# Editing a minibinder against a GntR family regulator

The target is a GntR family transcriptional regulator domain from Pseudomonadota.

Target sequence: MVAAPQLAANLTNMKLMSGGVTSELFEQIVYRMLSEGSYAKHRKRMVQRLMEAGGRVEQWLRRCGCELPMAFEGGMFIWARLPPGVNGELLAQEALKRSMVLAPGTLFGYDPAHRDLMRFNVAHSDEPRVQRVFEALLVQAVRAA

Starting binder sequence: MRSPREKRYSPLLRKQKRRDIAELQDLLNSLDDDDDDDDDVDKLFKAINILFDLEIILKLLEK

Backbone model:
Amino acid sequence: MVAAPQLAANLTNMKLMSGGVTSELFEQIVYRMLSEGSYAKHRKRMVQRLMEAGGRVEQWLRRCGCELPMAFEGGMFIWARLPPGVNGELLAQEALKRSMVLAPGTLFGYDPAHRDLMRFNVAHSDEPRVQRVFEALLVQAVRAA
Amino acid sequence: MRSPREKRYSPLLRKQKRRDIAELQDLLNSLDDDDDDDDDVDKLFKAINILFDLEIILKLLEK
Repeated sequence: MVAAPQLAANLTNMKLMSGGVTSELFEQIVYRMLSEGSYAKHRKRMVQRLMEAGGRVEQWLRRCGCELPMAFEGGMFIWARLPPGVNGELLAQEALKRSMVLAPGTLFGYDPAHRDLMRFNVAHSDEPRVQRVFEALLVQAVRAA
Repeated sequence: MRSPREKRYSPLLRKQKRRDIAELQDLLNSLDDDDDDDDDVDKLFKAINILFDLEIILKLLEK
């Protein structure tokens, strides 16, 4: 299982996408986590927790009516296709009002195929509060479609 | 020029950004303890979650 390289790649990708002064803060945080040993010291337990959480989140998303283009095989993210008619950008706006940050696929490119995708943070999405809020928002969005 | 809805969204994003940065700083300071307990793993898990939330917030603020 290769979670540490994937985590480093995801954090590096985030740095590249952030730009500017805030990129320096992210770079320093990532460097400290990877270099000062905190992540390396706990890497095996972190990998295990991510695999377990990802399995639960995958099952949860399917129960919500989402389609997963790729089965979860590890890592920090799961990509899911929202139910027909659901606008991911509007869903993210409503979620932010409840202090929940969602990542609609349109943030990652202009390809129309990304319009109905959403990227889920495995660790965050495993929380019952997050799941309850998302489910409520999704029900409202499906009924409005 | 932003729509009225985007104006409300931007202040919410900036508020969430400030909260996330403050929480991240607190978590990183607590990781300087040399404990090997589950508490440190939980703190690392939370810090990574916050970093990814900040990525999305910054992307949304750039639009």

Every structure and outcome here is computed by a model, and none is measured.

## Leucine 54 to methionine, lysine 59 to glycine

The binder's Leu54 rests on target Phe26, and Lys59 on target Met17 and Phe108. What happens when one becomes more flexible and the other loses its side chain?

Prediction: The mutant scores below the starting design, which remains the baseline. The model cannot place it reliably. Glycine removes packing and tends to loosen helices, though either edit could be responsible.

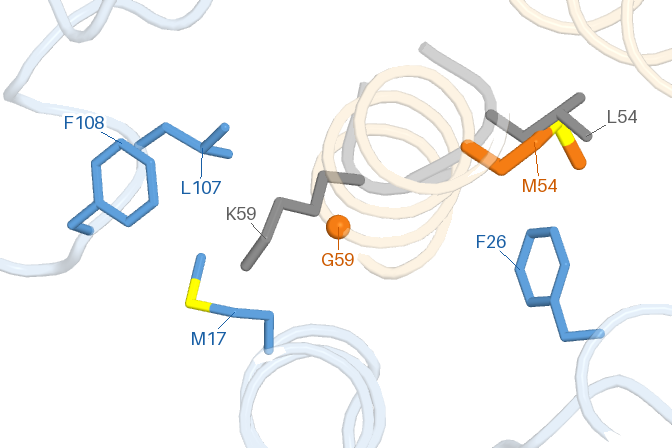
Binder positions 54 (leucine to methionine) and 59 (lysine to glycine) near Met17, Phe26 and Phe108, with old side chains gray, new ones orange and target residues blue. In every panel, a dashed line is a polar contact in that particular model; the description keeps to bonds found in a majority of the models.

## Phenylalanine 45 to tryptophan, asparagine 49 to isoleucine

In the binder's second helix, Phe45 lies against target Met46, Arg49, Leu50 and Ala123, and Asn49 against target Ala123 and His124. How do a larger ring and a nonpolar neighbor fare?

Prediction: The modelled interface improves, and both edits enter the baseline. Trp45 keeps the old partners and reaches target Ala53, while Ile49 retains asparagine's contacts. Together they probably cover this largely hydrophobic patch better, despite some packing lost elsewhere.

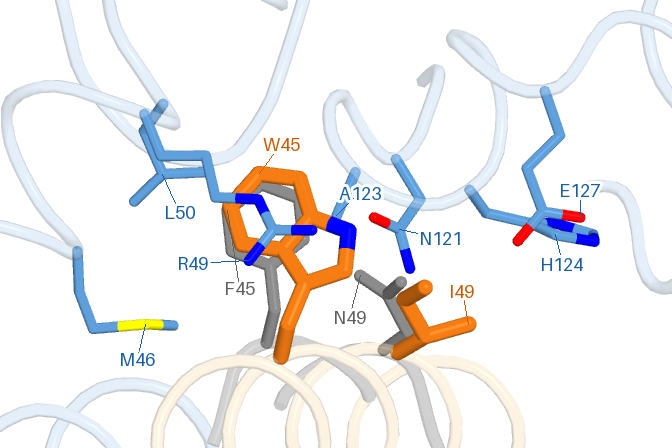
Tryptophan replacing Phe45 and isoleucine replacing Asn49, near target Met46, Leu50, Ala123 and His124.

## Arginine 19 to phenylalanine, aspartate 53 to serine, isoleucine 56 to tyrosine

Binder Arg19 hydrogen-bonds to target Ser99. Asp53 meets target Val101, as does Ile56, which also touches Ala103, Leu107 and Phe108. What follows from these three edits?

Prediction: Predicted affinity falls sharply. Phe19 has no stable partner, and Ser53 only grazes Val101. Tyr56 gains a hydrogen bond to target Arg119 but leaves Phe108, and its ring may be too bulky here.

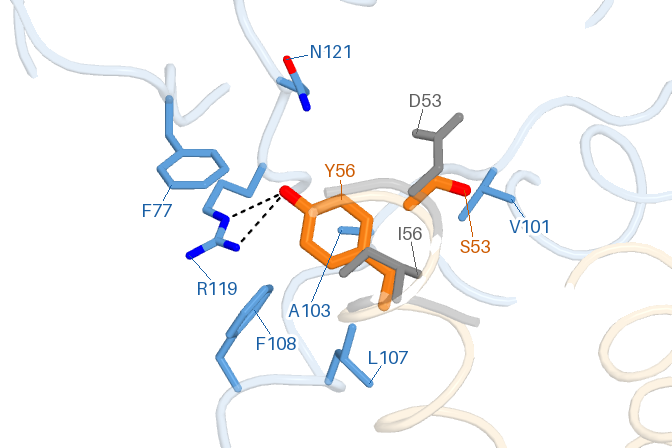
Tyrosine replacing Ile56 and serine replacing Asp53, near target Val101, Leu107 and Arg119.

## Leucine 51 to isoleucine, glutamate 55 to phenylalanine, isoleucine 56 to leucine

Binder Leu51 brushes target Leu11, Phe26, Ile29 and Val30. Glu55 hydrogen-bonds to target Ser23 and pairs with Arg119, while Ile56 sits on the Val101 patch. What does an entirely nonpolar trio do?

Prediction: The mutant scores far below the baseline, with no dependable pose. Phenylalanine cannot make glutamate's polar bonds, but the two reshaped neighbors may matter too.

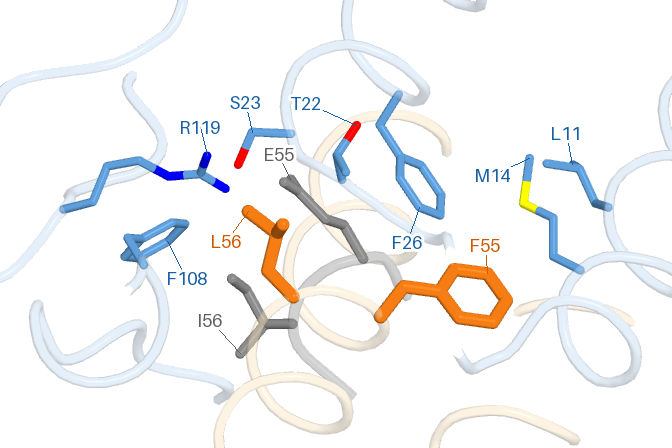
Leucine replacing Ile56 and phenylalanine replacing Glu55, overlaid on the earlier pose near target Ser23, Phe26 and Arg119.

## Tyrosine 9 to tryptophan, aspartate 37 to glutamate, glutamate 62 to aspartate

Binder Tyr9 covers target Ala92, Gln93 and Leu96. Asp37 pairs with target Lys41 and touches His42, while Glu62 skims target Gly19. Do these conservative edits matter?

Prediction: The predicted effect is roughly neutral, and the baseline stands. Trp9 keeps only Gln93, Glu37 switches its salt bridge to target Arg45, and Asp62 skims target Ser18. These positions seem tolerant.

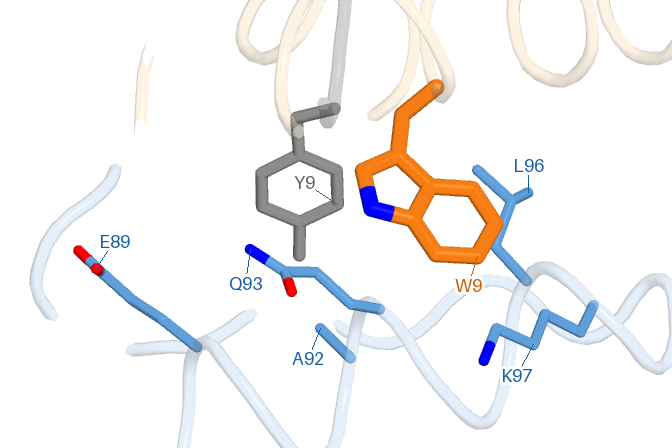
Tryptophan replacing Tyr9, near target Ala92, Gln93 and Leu96.

## Phenylalanine 52 to aspartate, isoleucine 56 to valine

Binder Phe52 contacts target Phe26, Glu27, Val30, Met76 and Phe77, and Ile56 lies on target Val101, Ala103, Leu107 and Phe108. What if both shrink and one takes a charge?

Prediction: The pair is predicted to strengthen binding and is carried forward. Asp52 stays against Phe77, forms a salt bridge with target Arg119 and hydrogen-bonds to target Asn121. Val56 retains Val101 and Ala103. Well-matched polar partners plausibly outweigh the lost packing.

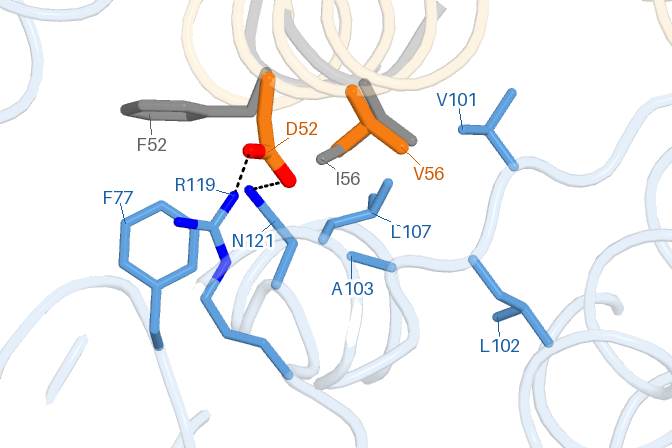
Aspartate replacing Phe52 and valine replacing Ile56, near target Phe77, Val101, Arg119 and Asn121.

## Leucine 44 to proline, tryptophan 45 to isoleucine, leucine 51 to alanine

Binder Leu44 touches target Met33, Tyr39, His42 and Met46, Trp45 occupies the patch around target Leu50, and Leu51 meets target Leu11 and Met14. How does the second helix respond?

Prediction: The modelled interface deteriorates severely, and no reliable pose emerges. Proline probably disrupts the helix, while the other edits strip away hydrophobic surface.

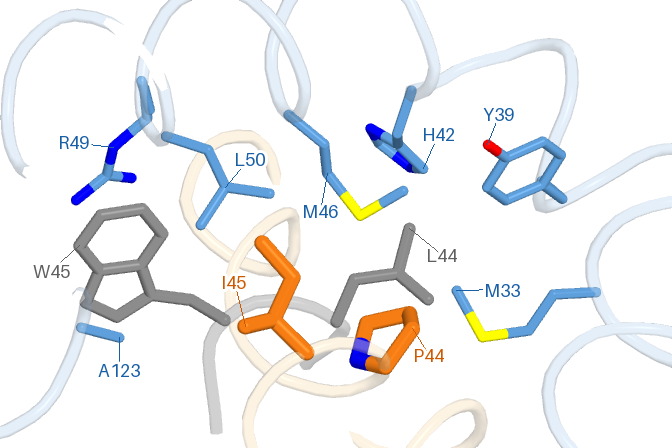
Isoleucine replacing Trp45 and proline replacing Leu44, near target His42, Met46 and Leu50.

## Aspartate 32 to lysine, lysine 63 to glutamine

Asp32, in the binder's connecting loop, pairs with target Arg32, whereas the terminal Lys63 has no regular partner. What comes of reversing one charge and removing another?

Prediction: The mutant scores about level with the baseline and is not kept. Lys32 just reaches Arg32, and Gln63 brushes target Thr106 and Leu107. The loop's salt bridge appears dispensable, perhaps because it is exposed to water.

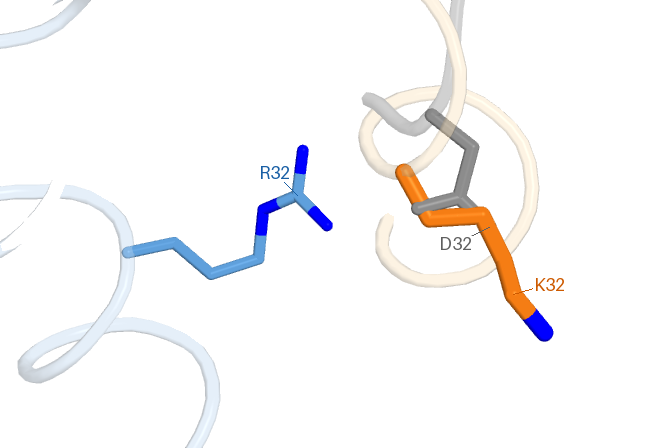
Lysine replacing binder Asp32, beside target Arg32.

## Leucine 13 to phenylalanine, leucine 58 to isoleucine

Leu13, in the binder's first helix, rests on target Leu96, while Leu58 grazes target Met14 and Met17. What happens when both change shape but stay hydrophobic?

Prediction: Predicted affinity falls steeply, and the binder shifts. Phe13 still meets Leu96, but binder Tyr9 loses it, and Ile58 lands on target Gly20. The larger ring may displace the first helix, though neither edit is tested alone.

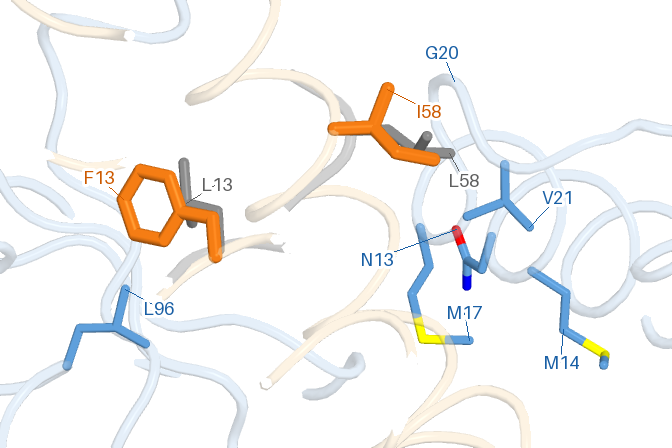
Isoleucine replacing Leu58 and phenylalanine replacing Leu13, near target Met17, Gly20 and Leu96.

## Arginine 19 to lysine, valine 41 to aspartate

Binder Arg19 bonds to target Ser99, and Val41 leans on target His42 and Arg45. How do a different base and a new acid compare?

Prediction: Predicted affinity hardly moves, so the baseline stays. Lys19 loses the bond, while Asp41 hydrogen-bonds to His42 and pairs with Arg45. Gains and losses may cancel, or both may be small.

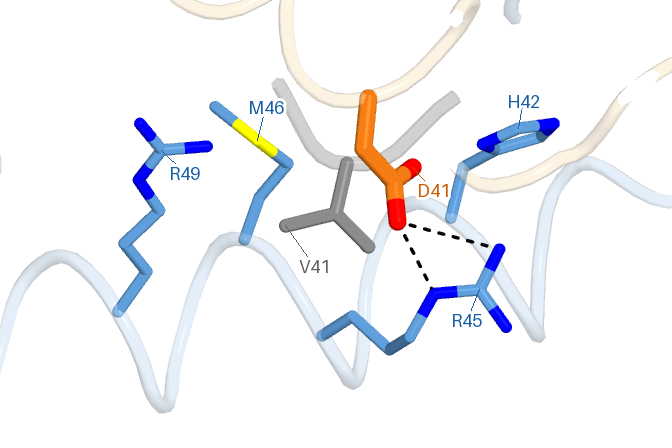
Aspartate replacing Val41, near target His42 and Arg45.

## Leucine 28 to glutamine, tryptophan 45 to aspartate

Binder Leu28 lightly touches target Leu25 and Arg32. Trp45 spans target Met46, Arg49, Leu50, Ala53 and Ala123. What do polar side chains do here?

Prediction: The predicted effect is strongly negative. Gln28 has no lasting contact, and Asp45 trades all the ring's packing for a salt bridge with Arg49. That is probably poor compensation for uncovering a hydrophobic patch.

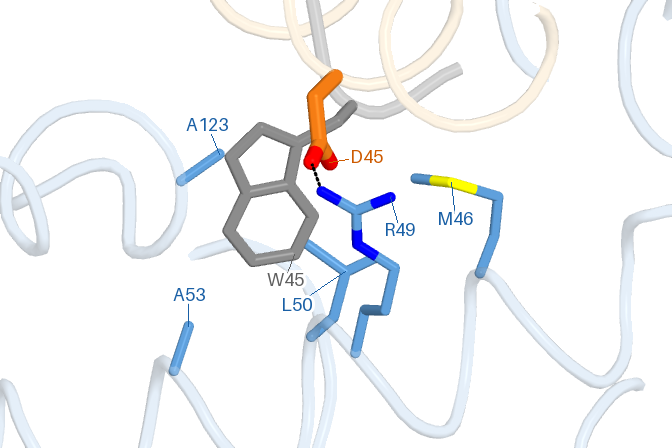
Aspartate replacing Trp45, near target Met46, Arg49 and Leu50.

## Aspartate 40 to isoleucine, isoleucine 57 to serine

Binder Asp40 hydrogen-bonds to target His42, and Ile57 sits against target Val101. What if one turns nonpolar and the other polar?

Prediction: These edits are predicted to weaken binding. Ile40 gives up the bond but lies against target Tyr39 and His42. Ser57 scarcely reaches Val101, and binder Tyr9 loses target Leu96. Thinner packing around Val101 and Leu96 is the likelier cost.

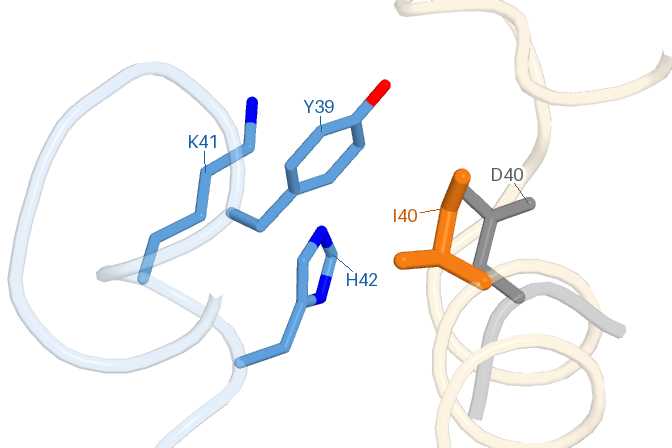
Isoleucine replacing Asp40, near target Tyr39 and His42.

## Leucine 13 to alanine, tryptophan 45 to phenylalanine, leucine 58 to threonine

Binder Leu13 contacts target Leu96, Trp45 extends from target Met46 to Ala53, and Leu58 skims target Met14 and Met17. What does trimming all three do?

Prediction: The mutant scores below the baseline. Ala13 hardly reaches Leu96, Phe45 loses Ala53, and Thr58 has no steady partner. The accumulated loss of packing probably explains it.

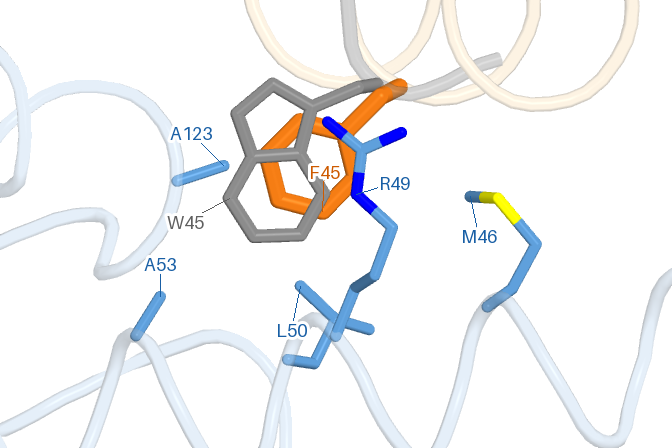
Phenylalanine replacing Trp45, near target Met46, Leu50 and Ala53.

## Isoleucine 49 to alanine, leucine 60 to tyrosine

Binder Ile49 touches target Ala123 and His124, and Leu60 touches target Leu107. What if the first shrinks and the second grows?

Prediction: The modelled interface deteriorates. Both keep their partners, and Tyr60 adds a hydrogen bond to the backbone of target Leu102. However, binder Asp52 loses target Phe77 and its bond to Asn121, so the cost may be indirect.

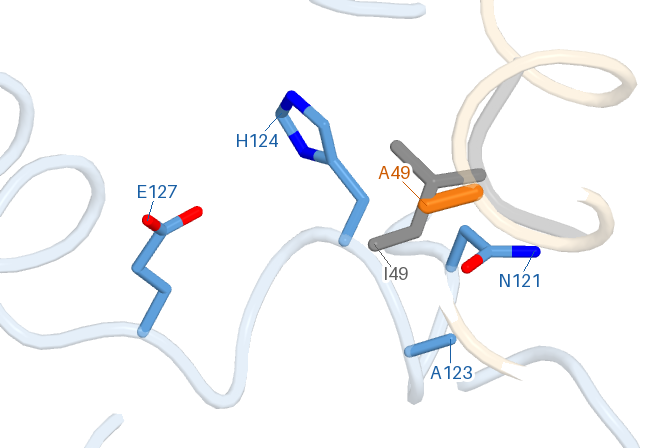
Alanine replacing Ile49, near target Asn121, Ala123 and His124.

## Leucine 12 to isoleucine, leucine 60 to asparagine

Binder Leu12 lies on target Leu96 and Lys97, and Leu60 on target Leu107. How do replacements of similar size behave?

Prediction: Predicted affinity falls. Ile12 loses Lys97, and binder Asp52 again loses its bond to target Asn121. Asn60 still meets Leu107, but a polar amide probably suits that surface less well.

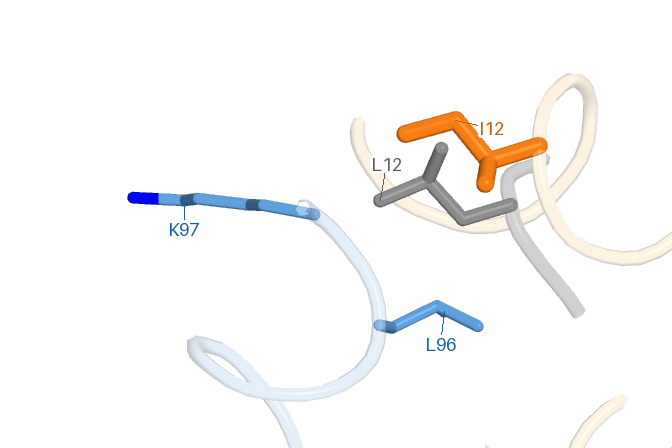
Isoleucine replacing Leu12, near target Leu96 and Lys97.

## Tyrosine 9 to glutamate, glutamate 55 to lysine, leucine 58 to isoleucine

Binder Tyr9 meets target Gln93 and Leu96, Glu55 pairs with target Arg119, and Leu58 brushes target Met14 and Met17. What results from adding one charge and reversing another?

Prediction: The mutant scores much like the baseline, which stands. Glu9 keeps only Gln93. Lys55 and Ile58 touch Met17, with the lysine close to the like-charged Arg119. A new salt bridge from binder Lys63 to target Glu89 may compensate. Ile58 is tolerated here, which casts suspicion on Phe13 in the earlier pairing.

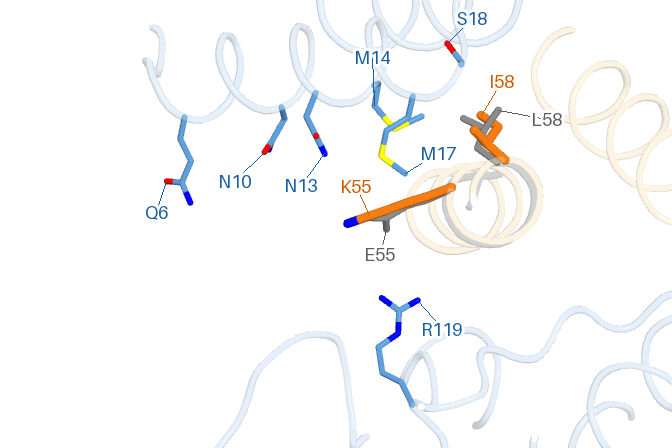
Isoleucine replacing Leu58 and lysine replacing Glu55, near target Met14, Met17 and Arg119.

## Glutamate 23 to arginine, aspartate 40 to isoleucine, leucine 54 to isoleucine

Binder Glu23 has no consistent partner, Asp40 hydrogen-bonds to target His42, and Leu54 touches target Met14. How does isoleucine at 40 fare in this company?

Prediction: Predicted affinity rises, and all three edits join the baseline. Ile40 again lies against target Tyr39 and His42, while Arg23 and Ile54 make no steady contact. The contacts do not settle which edit helps, but the result suggests Ser57 was the earlier liability.

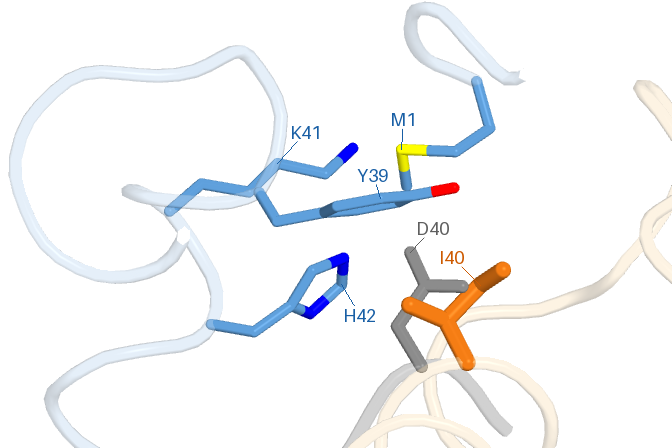
Isoleucine replacing Asp40, near target Tyr39, Lys41 and His42.

## Leucine 24 to phenylalanine, glutamine 25 to serine

Neither Leu24 nor Gln25 of the binder's first helix regularly touches the target. Does resizing them matter?

Prediction: The modelled interface is essentially unchanged, and the edits are dropped. Phe24 reaches target Ile29, apparently to little effect, while Ser25 stays unengaged.

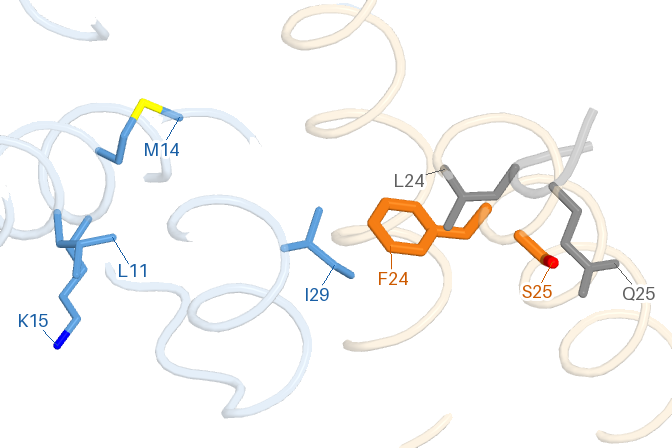
Phenylalanine replacing Leu24 and serine replacing Gln25, near target Met14 and Ile29.

## Leucine 58 to methionine, glutamate 62 to glutamine

Binder Leu58 and Glu62 now lack stable target contacts. What do a flexible chain and a neutral amide bring?

Prediction: The predicted effect is negligible, and the baseline holds. Neither new residue engages the target, which probably explains the indifference.

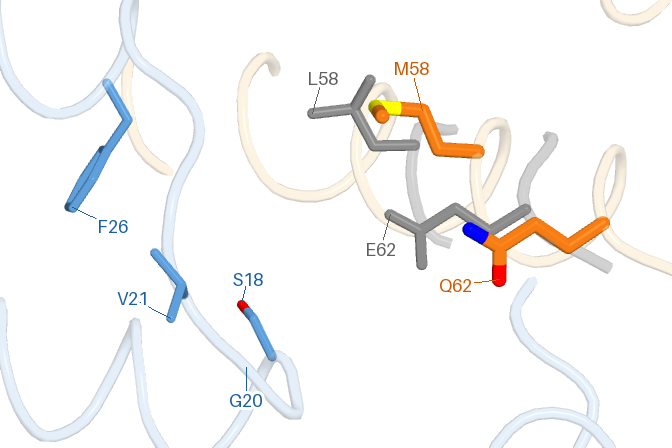
Methionine replacing Leu58 and glutamine replacing Glu62, near target Ser18, Gly20 and Phe26.

## What the target wants from a binder

The best design carries Arg23, Ile40, Trp45, Ile49, Asp52, Ile54 and Val56. It scores far above the start, and its interface is predicted with confidence.

Final binder sequence: MRSPREKRYSPLLRKQKRRDIARLQDLLNSLDDDDDDDDIVDKLWKAIIILDDIEVILKLLEK

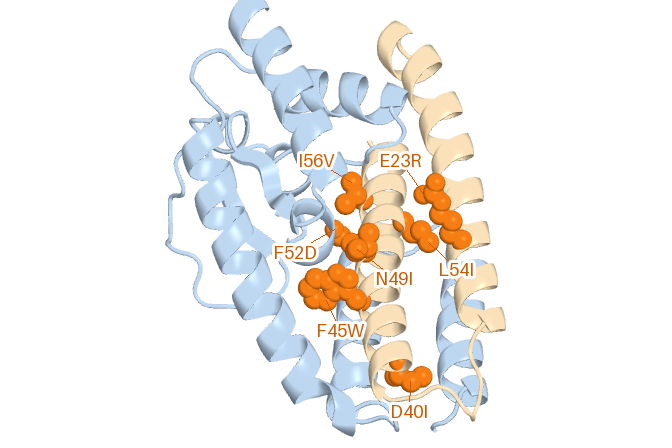
The final complex, with the target pale blue, the binder pale orange and side chains that differ from the start as orange spheres.

The predictions favor a large aromatic at binder position 45, over target Met46, Leu50 and Ala53, with isoleucine at 49 against target Ala123 and His124. They favor aspartate at 52, facing target Arg119 and Asn121, beside a compact valine at 56. Aliphatic side chains suit binder positions 57 and 60, on target Val101 and Leu107, and leucines suit 12 and 13, on target Leu96. Binder Asp37, Asp38 and Asp42 complement target Lys41, Arg45 and Arg49, while isoleucine at 40 fits target Tyr39 and His42.

Because the edits come in groups, individual credit remains uncertain. Still, the predictions argue against proline or glycine in the second helix, a smaller or charged residue at 45, bulky rings at 13 and 56, and polar replacements at 57 and 60. A new hydrogen bond or salt bridge is no assurance of a predicted gain when it disturbs these contacts.